# An antibody Fv against an anti-sigma factor antagonist

The target is an anti-sigma factor antagonist from Alphaproteobacteria.

Target sequence: MNIAEKTESGVKILMLSGRIDGQTAGELEAATSGLFDREDKLVLDLSGVAFVSSAGLRVILIGAKKMTARKAAYGLCGVRPEVMDVFKMSGFNKILTFYDDLGTALGVLGG

Starting Fv, numbered sequentially along each chain: VH: EVQLVESGGGLVQPGGSLRLSCAASGFTVSSLDMTWVRQAPGKGLEWVSVIDNEGSIYYADSVKGRFTISRHNSKNTLFLQMNSLRAEDTAVYYCARAIIINIMDVWGQGTTVTVSS VL: DIQMTQSPSSLSASVGDRVTITCRASQSIKDFLNWYQQKPGKAPKLLIFAAIFHQTGAPSRFSGSGSGTDFTLTISSLQPEDFATYYCQQDKNPDNVTFGQGTKLEIK

A model of the two together, with the target as the first chain:
Amino acid sequence: MNIAEKTESGVKILMLSGRIDGQTAGELEAATSGLFDREDKLVLDLSGVAFVSSAGLRVILIGAKKMTARKAAYGLCGVRPEVMDVFKMSGFNKILTFYDDLGTALGVLGG
Amino acid sequence: EVQLVESGGGLVQPGGSLRLSCAASGFTVSSLDMTWVRQAPGKGLEWVSVIDNEGSIYYADSVKGRFTISRHNSKNTLFLQMNSLRAEDTAVYYCARAIIINIMDVWGQGTTVTVSS
Amino acid sequence: DIQMTQSPSSLSASVGDRVTITCRASQSIKDFLNWYQQKPGKAPKLLIFAAIFHQTGAPSRFSGSGSGTDFTLTISSLQPEDFATYYCQQDKNPDNVTFGQGTKLEIK
């Protein structure tokens, strides 16, 4: 998978593409663990992500716990319908904030 | 509505074999992880096996080499092939859907396996 | 294997009581702990996952806490339908999944 990082309007953004699966979830964990500990505003952009396995969902879930504990803003954007179905079946919509796209997320969080 | 219905339990002698089935409705068995958990009479829960949504398979040490988990996507059905059965395998066997590896959010009613001479 | 030890093994309580059940792991499982409720003759039902998050439909009186090795399930005001056996379960790694021995909650 590819992970690109940028900061825009005071929001840290990870732009993800490809598959988040058992072979790549470790890369996501490595890229995110420090961000979950220090960032006040973080968005994961999943617009390039076609598939998320249970291993990937674990990383995203741990981020939710860490960011909530620090009262930091954390959300996902650009989630494709088939991937969104997995999030909804797991009940993650009660835990995570979803934005339609990155622009919407920056409009809400930026400042 | 999501439902899981197990079948195929019964009485079998030690060394024998059984194949358990778990018919799923309301979701596709390949879209999430699928798990078997067993419970011996009067005892607690014991995890048996999982097949994840990528097809990776894991077993408890107690069943490794004897049990095989599989799924048949066209039948929307999970299977557990149990060979070389022992008295210690006597239990109610539940199939379960997992939303993240082994977070089991939907369970079947269970099917009873008795291994006895 | 990671051993999960629940305390107490059984508990008698009255409707309206605050109940606490603990679960200890033999090594750190970070946040990978789930809580289940099981009534006699029925399949288990997921209440709490990843230590603190409610499963859809779990009553708000159930809460989970903890990280690392020590975890707690609390029922803030016990209801008649809460008399059941409760299991914790770790899933830190996909090939090593263990349940606690169970805590039976009985009516006093």

All structures and binding effects here are computed, and none has been measured.

## Light-chain loops and the heavy-chain contact patch

When light F53Y/P94T is modeled, the complex is about as stable as with the starting design, which remains the running best. In CDR-L2, light F53 lies against target L61, A64, K65 and I95. Tyrosine keeps most of this surface, giving up A64 while hydrogen bonding to the K65 backbone. Light 94, in CDR-L3, has no lasting target contact as either residue.

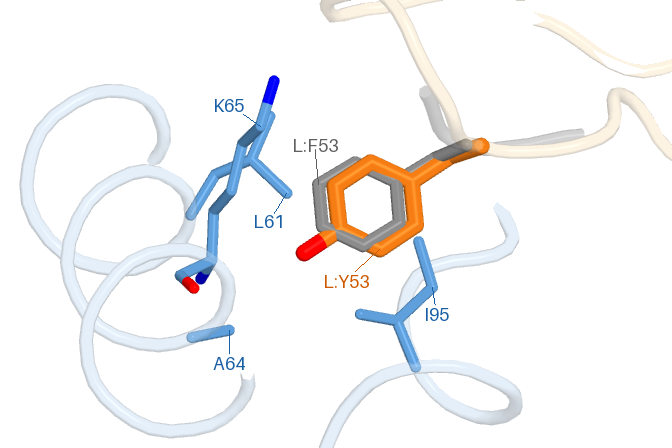
Light F53Y beside target L61, A64, K65 and I95, with the old side chain gray, the new one orange and target residues blue. Dashes in these pictures mark polar contacts in a single prediction; the discussion ignores those that don't recur across predictions.

Should the binder carry heavy E54R/I100F with light D31N, its predicted affinity falls sharply, and the mutations are dropped. The variant cannot be placed reliably on the target, so only the old contacts offer clues. Heavy E54 (CDR-H2) hydrogen bonds to target S53 and the G22 backbone, heavy I100 (CDR-H3) nestles among target S54, L57, R58 and F92, and light D31 (CDR-L1) forms a salt bridge with target K65. Reversed charge, added bulk or the lost salt bridge could each be responsible.

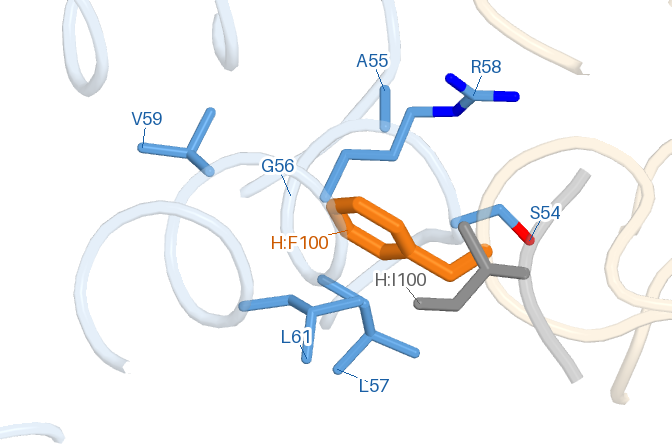
Heavy I100F, laid onto the earlier design's pose, with target S54, L57, R58 and L61 among the residues drawn.

Entry note: the light K92R variant is predicted to bind about as tightly as the running best, which stands. This CDR-L3 position hydrogen bonds to target R58 through its own backbone, so swapping one positive side chain for another probably matters little.

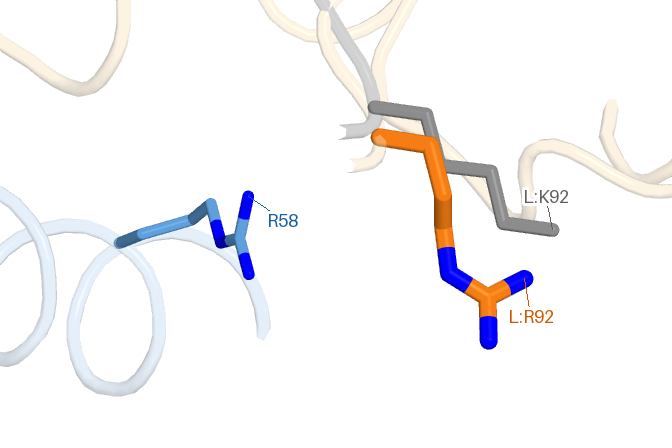
Light K92R next to target R58.

## Around target S54 and R58

The complex formed with heavy N53D is likely tighter than with the running best, and this design takes over. Heavy N53, in CDR-H2, only grazes target F51 through S54. Aspartate settles against target S53 and hydrogen bonds to both the side chain and backbone of S54. Target S54 begins a helix, where exposed backbone NH groups welcome a negative charge, which plausibly explains the gain. Light F49 meanwhile slips off target I95.

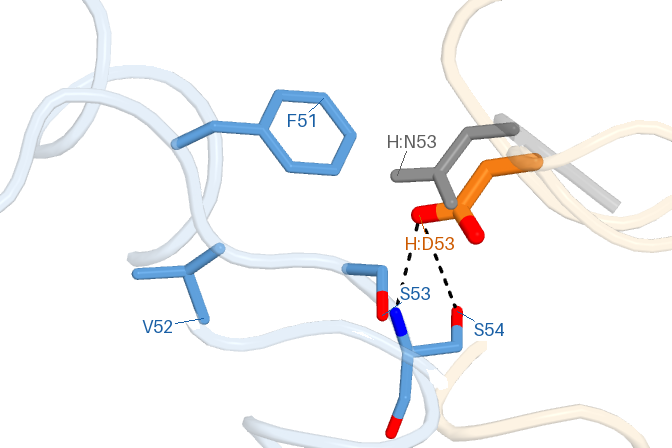
Heavy N53D beside target F51, V52, S53 and S54.

With heavy I101T and light F32Y/A51V in place, predicted binding rises, and all three mutations are carried forward. In CDR-H3, heavy T101 turns a nonpolar contact with target S54 into a hydrogen bond. Light Y32 (CDR-L1) covers target R58 and I62 as phenylalanine did, and light V51 (CDR-L2) reaches target K65, which alanine hardly met. Heavy S31 also finds target M89, and light F49 regains I95. This design cannot apportion the credit.

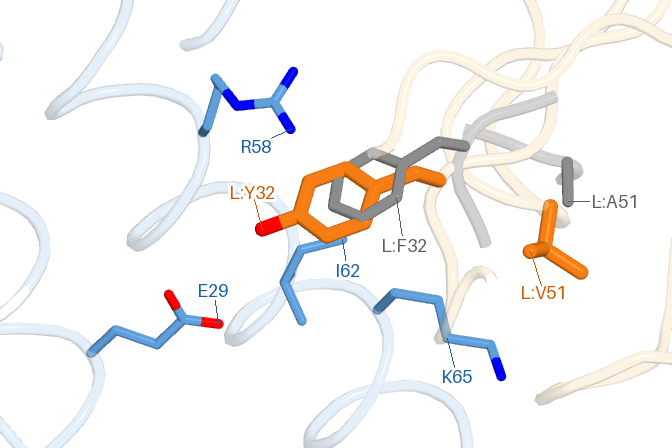
Light F32Y/A51V with target E29, R58, I62 and K65.

When the reversion light Y32F is modeled, the complex is essentially unaffected, and the running best keeps tyrosine. Either ring rests on target R58 and I62, so the hydroxyl seems dispensable, and the previous gain more likely comes from heavy I101T, light A51V or both. Heavy T101 loses its hydrogen bond to target S54 and heavy S31 leaves M89 without evident cost, a warning against leaning on any one contact.

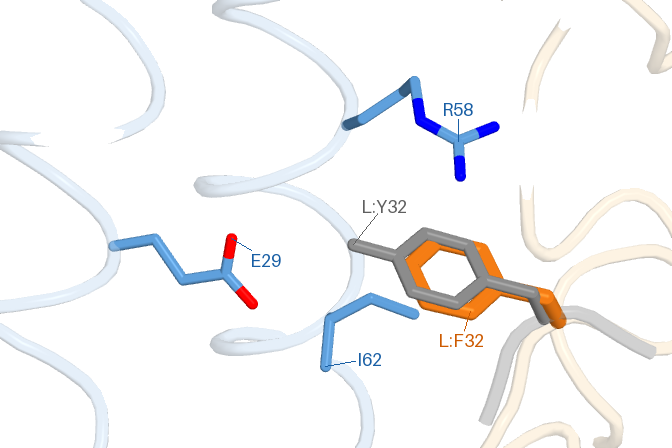
Light Y32F with target E29, R58 and I62.

Should the binder carry heavy D53Q with light N93R, its affinity is expected to fall steeply, so neither is kept. Heavy Q53 still bonds to the target S54 backbone and now touches F51, but it lacks the charge and the bond to the S54 side chain. Light 93, in CDR-L3, only brushes target R58 before and after, although arginine brings a like charge near it. Losing the aspartate is a plausible cause, but the mutations are not separated.

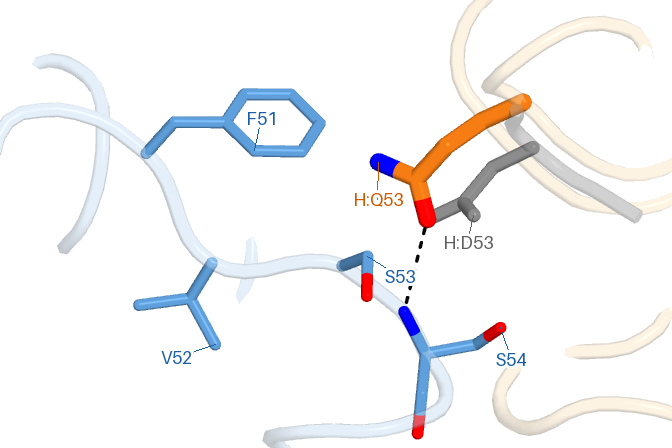
Heavy D53Q beside target F51, V52, S53 and S54.

Entry note: the variant with heavy D53N/I99V and light F53Y is predicted to bind far less tightly than the running best and is set aside. Heavy N53 gives up the hydrogen bonds to target S54. In CDR-H3, heavy V99 still touches target S90 but loses the backbone hydrogen bond that isoleucine made to it. Light Y53 holds target L61 and I95 but leaves A64 and K65, while light I52 and G66 lose target T68 and K65, respectively. The drop fits the value of heavy D53, though the other mutations may add to it.

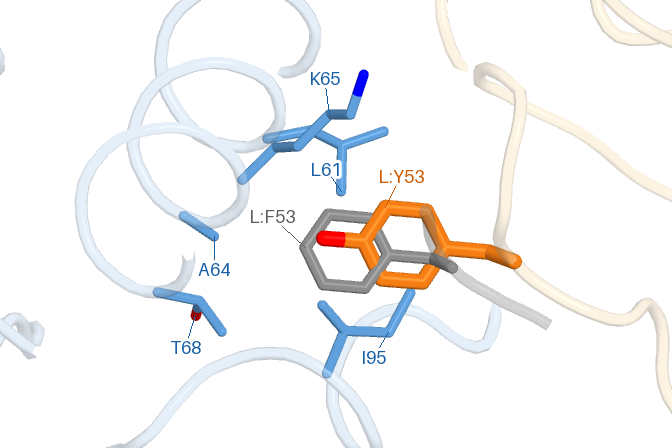
Light F53Y with target L61, A64, K65, T68 and I95.

## CDR-H1, CDR-L1 and their neighbors

The complex bearing heavy S31D/D52E is likely looser than with the running best, which is retained. Heavy 31 (CDR-H1) touches target M89 as either residue, and heavy 52 (CDR-H2) stays at the fringe of target S54. The contacts explain little, although heavy D53 sits less snugly against S54. A new charge beside methionine, or a longer neighbor disturbing heavy D53, might be the cost.

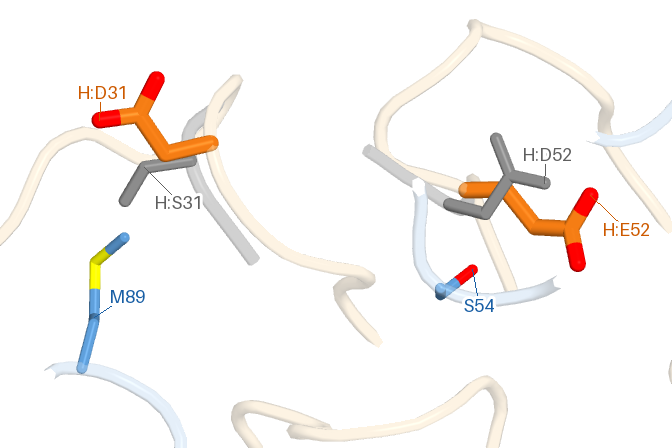
Heavy S31D/D52E with target S54 and M89.

With heavy L32V and light K30D in place, computed binding rises, and this design becomes the running best. In CDR-L1, light 30 trades a salt bridge with target E29 for one with target K66, adding negative charge near a pair of lysines. In CDR-H1, the smaller heavy V32 withdraws from target M89, as does heavy S31. CDR-H3 gains contacts: heavy I99 with target M89, heavy I100 with S90, and heavy T101 with S54. Either the charge swap or a better-seated loop could explain the improvement.

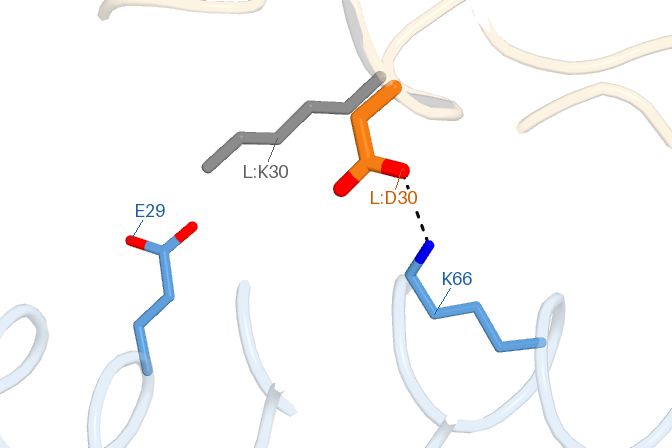
Light K30D with target E29 and K66.

## The hydrophobic face around target L61

When heavy I99R and light F53V/K92G are modeled, the complex is strongly destabilized, and the mutations are discarded. Heavy R99 bonds to the target S90 backbone but abandons M89. Light V53 retains only target I95, apparently too short to cover L61, A64 and K65. Light G92 preserves the backbone bond to target R58. Heavy D53 and T101 also lose hydrogen bonds to target S54, so the damage spreads beyond the mutated sites.

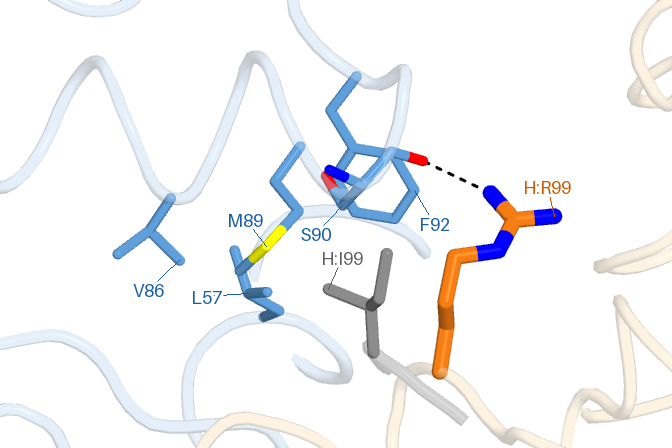
Heavy I99R with target L57, V86, M89, S90 and F92.

Should the binder carry light Y32L/P94M, its predicted affinity holds steady, and the running best is unchanged. Light L32 loses the hydrogen bond that tyrosine makes to target E29 in the running best, but keeps R58 and I62 and adds L61. Nonpolar bulk seems to suffice here. Light 94 again makes no stable contact. Light D30 shifts from target K66 toward I62 and the like-charged E29, so its salt bridge may not be essential.

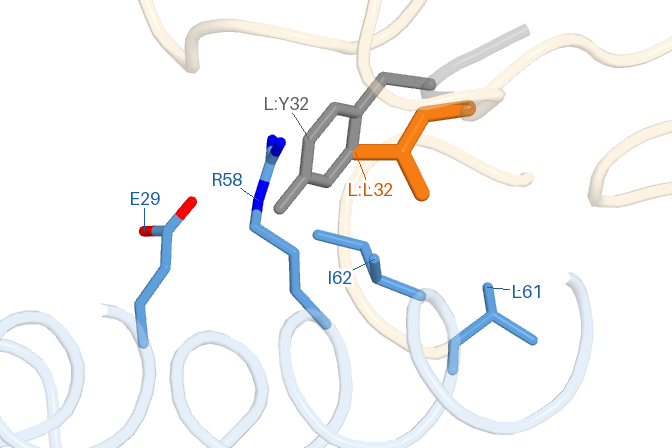
Light Y32L with target E29, R58, L61 and I62.

Entry note: the variant with heavy I100V and light D30A/Y32E is predicted to bind less tightly than the running best and is not kept. Heavy V100 holds target L57, R58 and F92 but no longer reaches L61 or S90. Light A30 leaves the target, and light D31 also loses its salt bridge to target K66. Light E32 pairs with target R58 and still touches I62, but loses the E29 hydrogen bond. The new salt bridge apparently cannot offset the combined losses in packing and charge pairing.

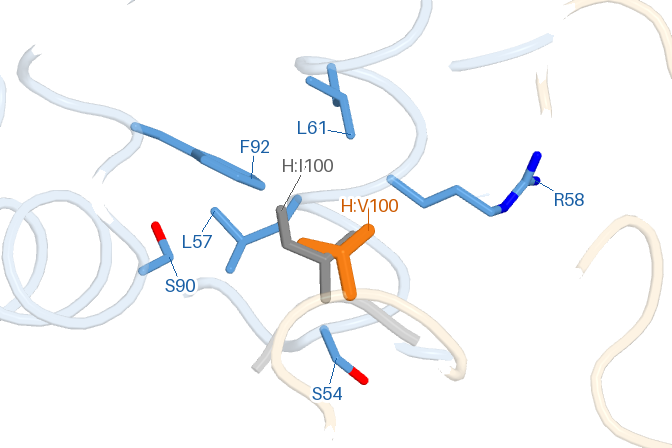
Heavy I100V with target S54, L57, R58, L61, S90 and F92.

The complex formed with light F49I/F53W is likely much looser than with the running best, which stays. At framework position 49, isoleucine keeps target L61 but loses I95. Light W53 retains everything phenylalanine touched and adds target T68, while light I52 loses T68 and light D31 loses its bridge to K66. The larger ring may crowd its neighbors, or the ring at light 49 may be needed. A broader footprint at one position does not guarantee a better fit.

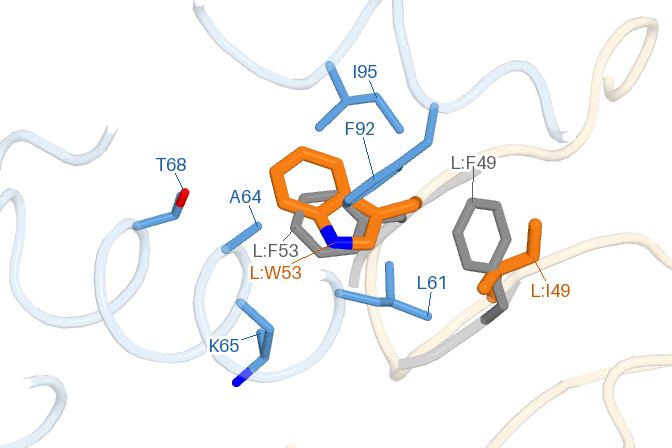
Light F49I/F53W with target L61, A64, K65, T68, F92 and I95.

With light F53L/D91N in place, predicted binding stays level, and the running best is kept. Light L53 gives up target A64 and K65 but still spans L61 and I95, suggesting that these are the important partners. Light 91, in CDR-L3, bonds to target R58 through its backbone as either residue, so its charge appears unnecessary at this stage.

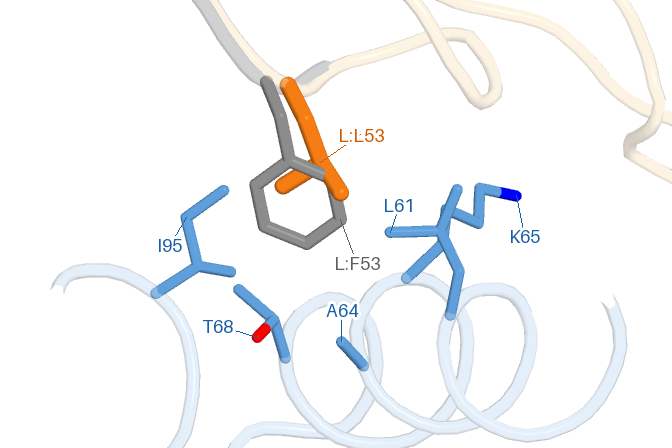
Light F53L with target L61, A64, K65, T68 and I95.

## What the target wants from a binder

The best design overall carries heavy L32V/N53D/I101T and light K30D/F32Y/A51V. It is predicted to bind far more tightly than the start, with a confidently modeled interface.

Its sequence: VH: EVQLVESGGGLVQPGGSLRLSCAASGFTVSSVDMTWVRQAPGKGLEWVSVIDDEGSIYYADSVKGRFTISRHNSKNTLFLQMNSLRAEDTAVYYCARAIITNIMDVWGQGTTVTVSS VL: DIQMTQSPSSLSASVGDRVTITCRASQSIDDYLNWYQQKPGKAPKLLIFAVIFHQTGAPSRFSGSGSGTDFTLTISSLQPEDFATYYCQQDKNPDNVTFGQGTKLEIK

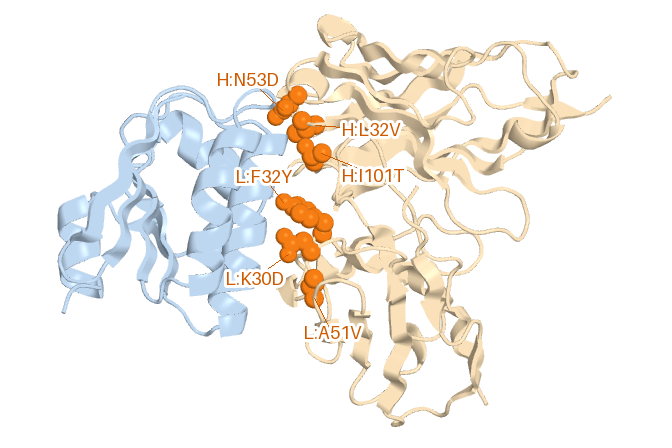
The whole final complex, with the target pale blue, the binder pale orange and side chains that differ from the start as orange spheres.

The predictions favor compact polar groups around target S53 and S54. Aspartate at heavy 53 has the clearest support, since it improves predicted binding on its own. Heavy D33, E54 and T101 complete this hydrogen-bond network, though their individual worth is unresolved.

Across target L57, L61, I62, M89, F92 and I95, they favor well-fitted hydrophobic side chains: isoleucine at heavy 99 and 100, phenylalanine at light 49, phenylalanine or leucine at light 53, and tyrosine, phenylalanine or leucine at light 32. Target K65 and K66 are met by aspartates at light 30 and 31, with light V51 against K65. Target R58 is held by the backbone of light 91 and 92, where conservative swaps are tolerated, and light 94 appears free to vary.

The predictions argue against replacing heavy D53, resizing or charging heavy 99 and 100, and placing valine or tryptophan at light 53. They also disfavor the designs with heavy E54R, heavy S31D/D52E, light Y32E or light F49I. Each of these warnings comes from mutations made together, so it marks a risk without proving any single one harmful.